# A nanobody against an autophagy-related protein

The starting design was a nanobody (VHH) set against a eukaryotic autophagy-related protein.

Target sequence: MARTSFKMEHDLEKRQSESARIRDKYPDRIPVIVEKAGKTDVPEIDKKKYLVPADLTVGQFVYVVRKRIKLSPEKAIFVFVKNTLPPTASLMSAIYEENKDEDGFLYMTYSGENTFGSA

Starting nanobody: QVQLQESGGGLVQAGGSLRLSCTTSGLSSNILNLSWFRQAPGEEREFVGAIFRDDGFTDYADSVKGRFTISRDNAKNTFYLQMNSLKTEDTAVYYCAALVADESPELDVTLYWGQGTQVTVSS

Predicted complex (target, then binder):
């Protein structure tokens, strides 16, 4: 039951154009794509594209994701970049510069489990 | 509109303690968290810690864990940074910040900043 990813919905040229437009219009914002990891017991997110302040920490952004999916306070959520949990105190700008895709977006995946994927 | 004002900064000897206050106004249900950052001369602004509005969860930078504590007084719309066992490397301008959700269709969250308060730790 694969979900349509942002990259499947939009070709590279359109993604590059959109990220460039965002960075030009909002130079202090990080364009982020958030998607649910495969089959995990957490709600589906209804919005994938986020424009977040460069000074936002990963931990603060994880809280934004929790609120967006309306996750119960007792449930854990883990947010990954390239299959790795970034440090919560890291700035989104630092994560972006190290991990941005060729299309100019930072891709993040969330899961209810602290191990990314089924492996 | 969200407004933040820090107070309580000053000069303190290493090993001492200081409590900063952040008084907030214009807060609404769309405030996600309140946080403290600091910036030393010539350095980038650095995260210190945050308290999340709905569940009271706190998070701290590794450099201050165990020494700094964030608390809040909901009745006074005030948040505090209790700084203990201060070191000279804690010298900085300290800023409080508010993370606000749903500001516009295109922007998801915005950080609002206070004016800053100087903390100087002498050896």
């Amino acid at each position: 039951m694969a979900r349509t990813s942002f990259k499947m919905e939009h070709d590279l040229e359109k993604r590059q154009s959109e990220s460039a437009r965002i960075r030009d219009k909002y130079p202090d914002r990080i364009p982020v794509i958030v998607e649910k990891a495969g089959k995990t017991d957490v709600p589906e997110i209804d919005k994938k594209k986020y424009l977040v302040p460069a000074d936002l920490t990963v931990g603060q952004f994880v809280y934004v994701v929790r609120k967006r999916i309306k996750l119960s306070p007792e449930k854990a959520i883990f947010v990954f970049v390239k299959n790795t949990l970034p440090p919560t105190a890291s700035l989104m700008s630092a994560i972006y510069e190290e991990n941005k895709d060729e299309d100019g977006f930072l891709y993040m995946t969330y899961s209810g489990e602290n191990t990314f994927g089924s492996a | 509109q969200v407004q933040l004002q820090e107070s309580g900064g000053g000069l303190v000897q290493a090993g001492g303690s200081l409590r900063l206050s952040c008084t907030t106004s214009g807060l609404s249900s769309n405030i996600l968290n309140l946080s403290w950052f600091r910036q030393a001369p010539g350095e980038e602004r650095e995260f210190v810690g945050a308290i999340f509005r709905d569940d009271g969860f706190t998070d701290y930078a590794d450099s201050v864990k165990g020494r700094f504590t964030i608390s809040r007084d909901n009745a006074k719309n005030t948040f505090y940074l209790q700084m203990n066992s201060l070191k000279t490397e804690d010298t900085a301008v300290y800023y409080c910040a508010a993370l606000v959700a749903d500001e516009s269709p295109e922007l998801d969250v915005t950080l609002y900043w206070g004016q800053g308060t100087q903390v100087t730790v002498s050896s």

Numbering runs sequentially along each chain and follows no antibody scheme. The nanobody's CDR1 and CDR2 lay against the target helix carrying Q60, Y63 and K67. CDR3 stretched from a basic region around target R21, K25 and K47, across L51 and P53, to L56. Framework residues F47 and W113 rested on nearby target loops.

All structures and outcomes here were computed, with no measured affinities behind them. Each round mutated the best design so far, called the parent.

## CDR3 beside target P53

In round 1, L111→F appeared to improve predicted binding. The leucine had packed against target P53 and D55, and the phenylalanine also reached L56, suggesting that the ring covered this patch more fully. Elsewhere, binder R45 gained a salt bridge to target D55. The mutation was carried forward.

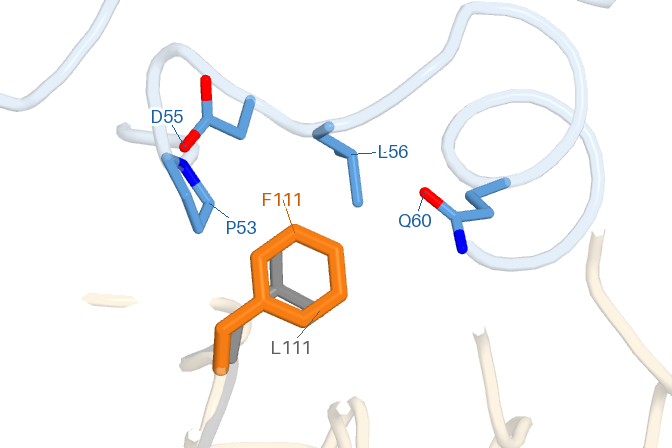
L111→F, with the old side chain gray, the new one orange, and target P53, D55, L56 and Q60 blue. Here and below, any dashes link polar atoms that lie close in one sampled model; the discussion ignores those that don't recur across predictions.

In round 2, the variant T110→E brought a loss in predicted affinity and was dropped. A hydrogen bond to target R29 became a salt bridge. The charge pair may not have repaid the cost of stripping water from a carboxylate.

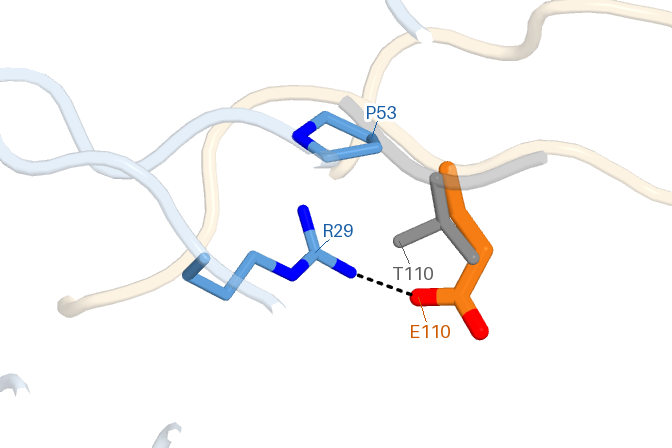
T110→E beside target R29 and P53.

## CDR2 on the helix

After F52→A in round 3, the modelled interface was plausibly far less stable. The phenylalanine had lain against target Q60 and Y63, a surface that a methyl group probably could not cover. The variant could not be placed reliably on the target, and F52 stayed.

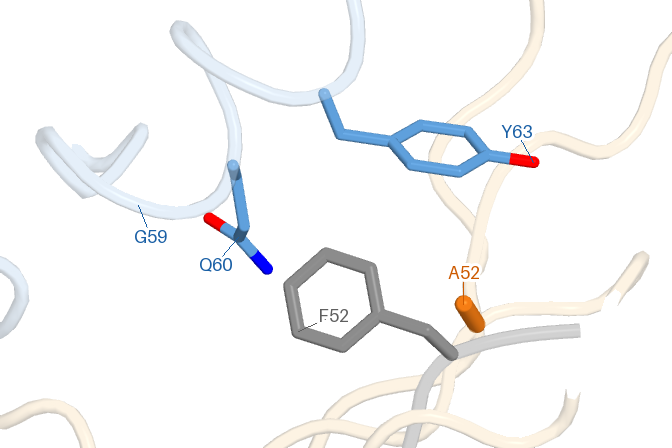
F52→A beside target G59, Q60 and Y63.

## CDR3 along the target's strands

Round 4 tried D108→Y, which tended to worsen predicted binding greatly. The aspartate had paired with target K47, touched Y50 and hydrogen-bonded to the L51 backbone. The tyrosine instead met target Y26, R29 and L51, while binder N33 lost its hold on Q60. The new contacts apparently could not replace a short, charged anchor.

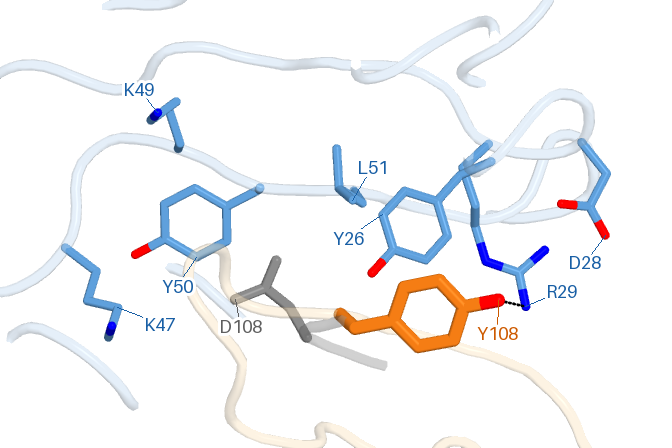
D108→Y among target Y26, R29, K47, Y50 and L51.

The binder with V109→F, in round 5, was a far weaker predicted hit than the parent. The valine had touched target P53, L56 and V64. The ring left L56 and added Y50, V52 and F61, while the backbone hydrogen bond to R29 survived. Wider contact did not help, perhaps because the site was crowded.

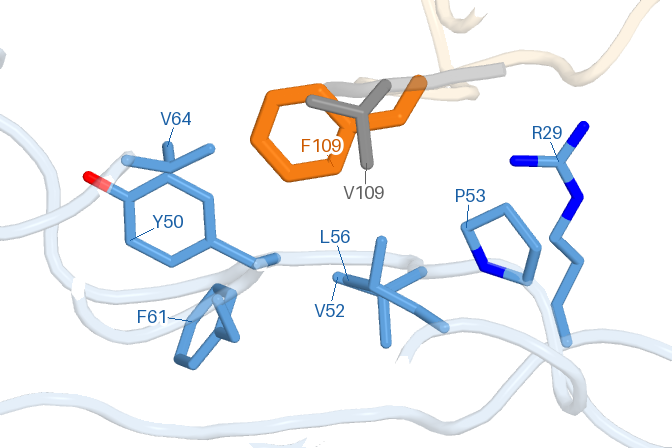
V109→F among target Y50, V52, P53, L56, F61 and V64.

In round 6, L32→I with L107→W appeared to impair predicted binding severely. In CDR1, I32 still touched target Y63, but W107 lost the leucine's seat on Y26, R29 and L51 and found no other. Binder D54 also let go of Y63. The indole may have been too bulky, though neither mutation was tested alone.

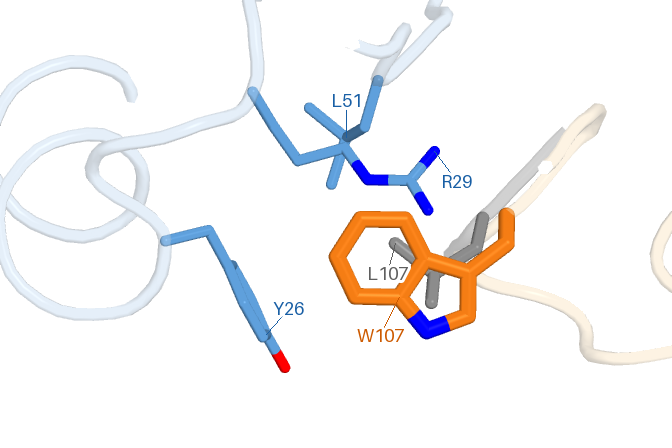
L107→W beside target Y26, R29 and L51.

The round 7 variant, L107→G, lost predicted affinity. Glycine gave up the same packing, and neighbouring binder E106 lost its salt bridges to target R21 and K25. The leucine probably both covered this surface and steadied the loop.

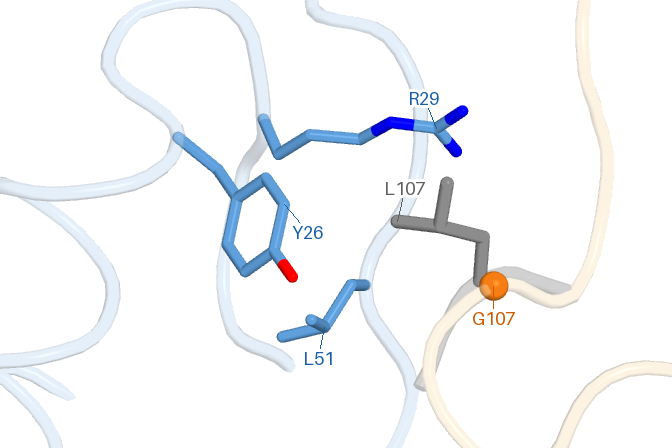
L107→G beside target Y26, R29 and L51.

Following F111→D in round 8, the computed interface was plausibly much less stable. The ring had covered target P53, D55 and L56, whereas the variant had no dependable binding pose. A carboxylate would be expected to forfeit that packing and repel target D55. The parent still carried only L111→F.

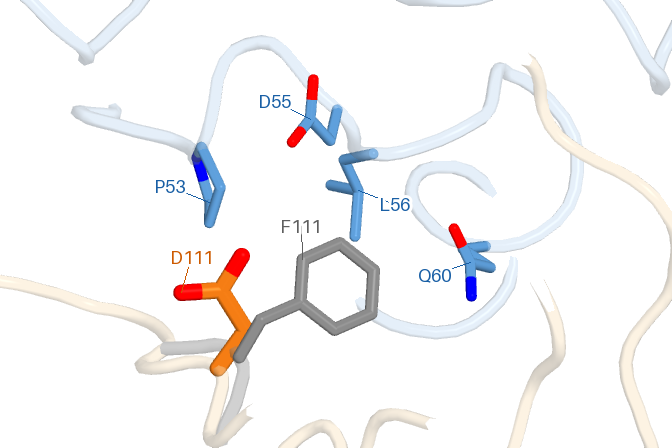
F111→D beside target P53, D55, L56 and Q60.

## The helix and the adjoining L56 patch

Round 9 combined D54→E with V109→A, which tended to improve predicted binding. In CDR2, the longer glutamate exchanged a salt bridge to target K67 for one to R66. It still packed against Y63, while the hydrogen bond to that tyrosine passed to the binder's own D55. A109 kept its backbone bond to target R29 but shed the valine's packing. Both mutations were carried forward, and neither could be credited separately.

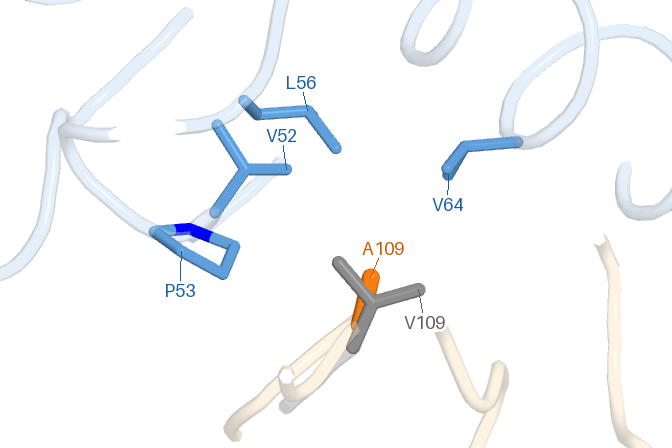
V109→A beside target V52, P53, L56 and V64.

With the reversion F111→L in round 10, the binder was a much weaker predicted hit than the parent. Leucine retained target P53, D55 and L56 but missed Q60, which the ring had reached in this parent. As in round 1, a broad aromatic face seemed the better fit, and F111 stayed.

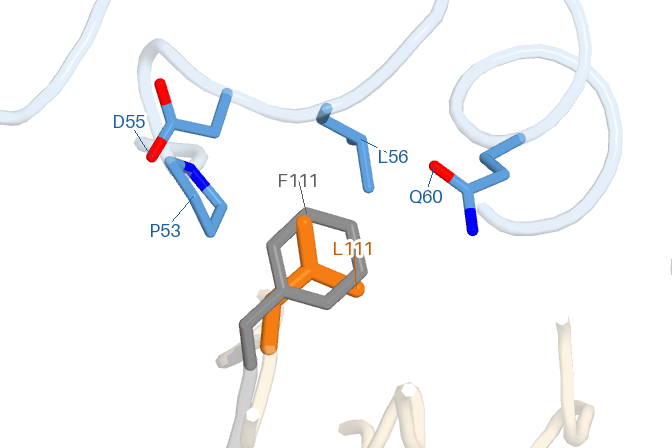
F111→L beside target P53, D55, L56 and Q60.

In round 11, N33→S appeared to strengthen predicted binding. This CDR1 position kept its hydrogen bond to target Q60 but no longer packed against it. A small hydroxyl may have supplied the bond with less crowding. S33 joined the parent.

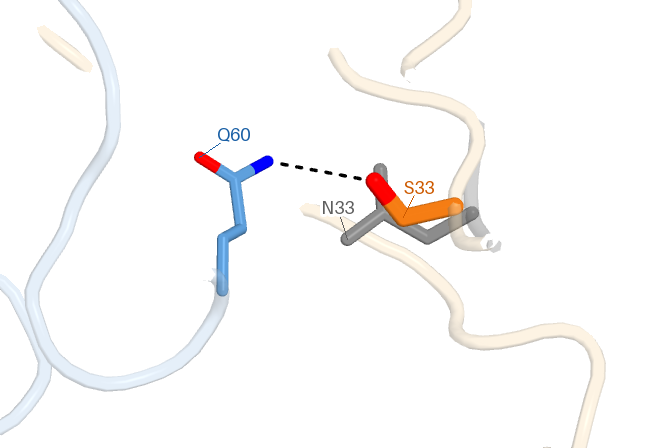
N33→S beside target Q60.

In round 12, the variant with E54→Y and L99→A showed a predicted affinity loss. Y54 touched target Y63 and P73 but gave up the salt bridge to R66. In CDR3, A99 only grazed target L56 and Q60, where leucine had packed. Either change could have been responsible, and neither was kept.

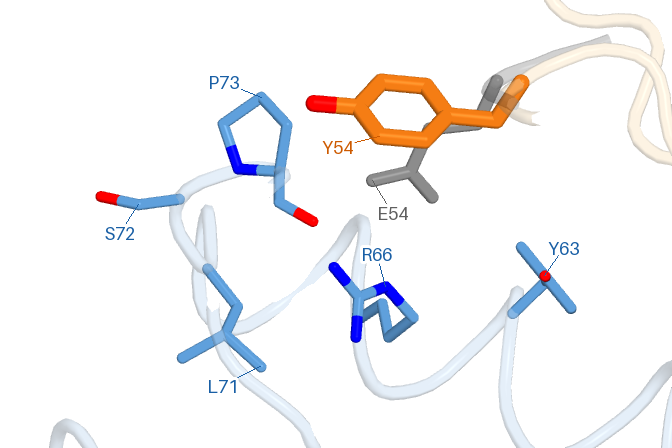
E54→Y beside target Y63, R66 and P73.

The modelled interface after S33→R, in round 13, was plausibly far less stable. Serine had hydrogen-bonded to target Q60, while the arginine variant settled into no trustworthy arrangement. Together with round 11, this suggested that there was little room beside Q60.

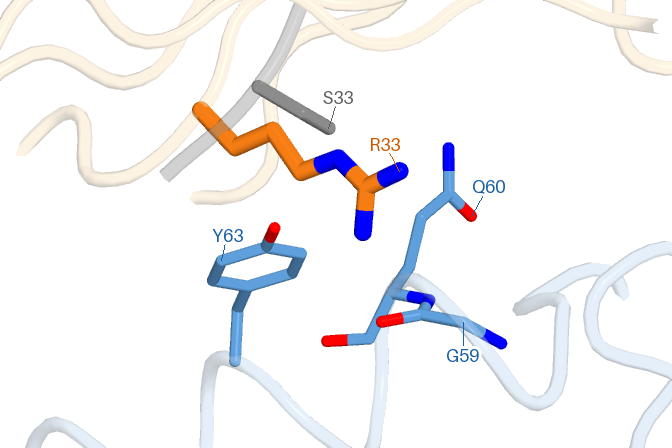
S33→R beside target G59, Q60 and Y63.

Round 14 paired S35→L with F111→Y, which tended to weaken predicted binding sharply. L35 replaced a hydrogen bond to target Q60 with nonpolar contact. Y111 gained a hydrogen bond to the backbone of target D55 but left Q60, and binder W113 came away from D55. Poorer engagement of Q60 was a possible cause, although the two effects could not be separated. The parent stood.

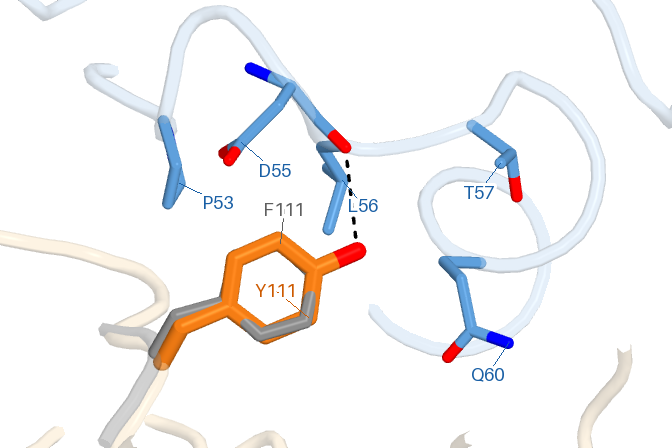
F111→Y beside target P53, D55, L56, T57 and Q60.

## Around target Y26 and Y63

The binder carrying L107→Y, in round 15, was a weaker predicted hit than the parent. Tyrosine stayed on target Y26 and R29 but lost L51, and binder E106 lost its salt bridge to K25 and hydrogen bond to Y26. The larger side chain may have disturbed its acidic neighbour.

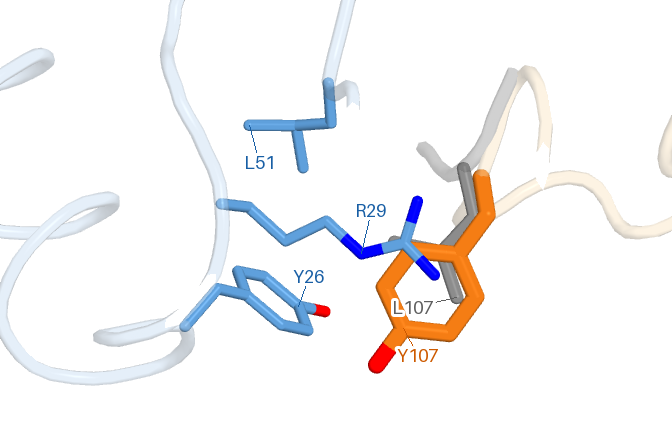
L107→Y beside target Y26, R29 and L51.

In round 16, F57→S with D102→T appeared to leave predicted binding about the same. In CDR2, S57 hydrogen-bonded to target Y63, which the ring had only brushed. In CDR3, T102 made a backbone hydrogen bond to target R68, where aspartate had lacked a lasting partner. These bonds perhaps merely replaced bonds to water, and the pair was not adopted.

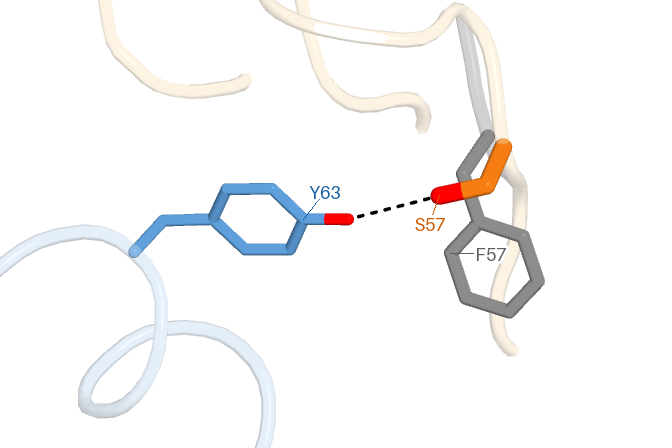
F57→S beside target Y63.

In round 17, the variant with F57→I and L107→I roughly matched the parent in predicted affinity. Position 57 remained at the fringe of target Y63. I107 kept Y26 and R29 but lost L51, as tyrosine had, suggesting that the L51 contact alone did not explain round 15. The parent was retained.

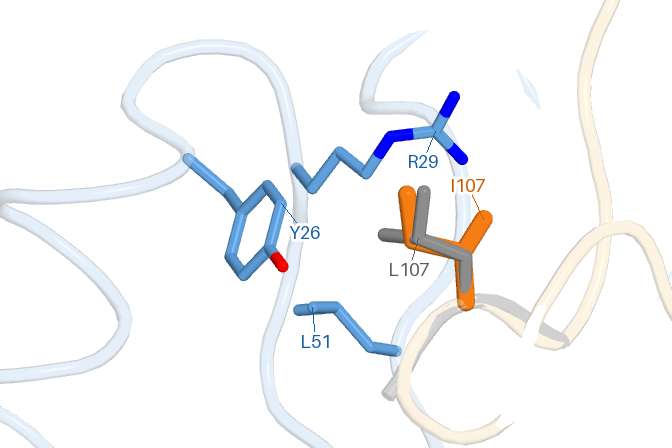
L107→I beside target Y26, R29 and L51.

## The whole interface

The best design came from round 11 and carried N33→S, D54→E, V109→A and L111→F. It was predicted to bind far better than the starting nanobody, with a confidently modelled interface.

Final nanobody: QVQLQESGGGLVQAGGSLRLSCTTSGLSSNILSLSWFRQAPGEEREFVGAIFREDGFTDYADSVKGRFTISRDNAKNTFYLQMNSLKTEDTAVYYCAALVADESPELDATFYWGQGTQVTVSS

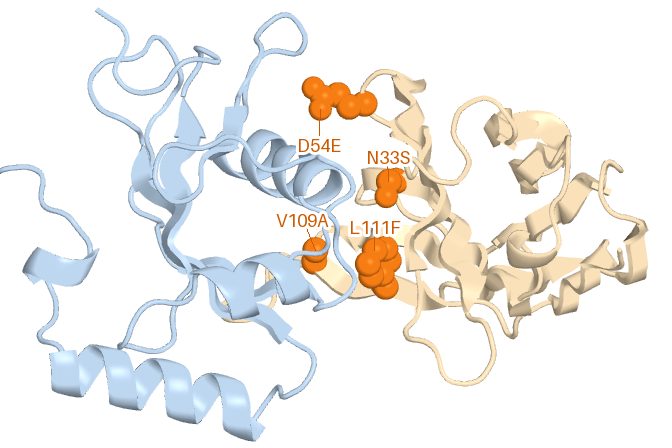
The final complex, with the target pale blue, the binder pale orange and the side chains changed from the start as orange spheres.

The predictions favored phenylalanine at binder position 52, against target Q60 and Y63, and at 111, over P53, D55 and L56. Beside Q60 they favored a small hydrogen-bonding residue at 33. Serine at 35 and leucine at 99 also belonged to the best design, but were varied only in paired mutations, and glutamate at 54 and alanine at 109 were supported only together.

Along CDR3, they favored a branched aliphatic residue at 107 against target Y26 and R29, aspartate at 108 for K47 and the L51 backbone, and threonine over glutamate at 110. Binder E106, never mutated, paired with target R21 and K25. They disfavored large rings at 107, 108 and 109, arginine at 33, aspartate at 111, and cutting back the side chains at 52 or 107. On this surface, added contacts were a poorer guide to predicted binding than a side chain's size and chemical fit.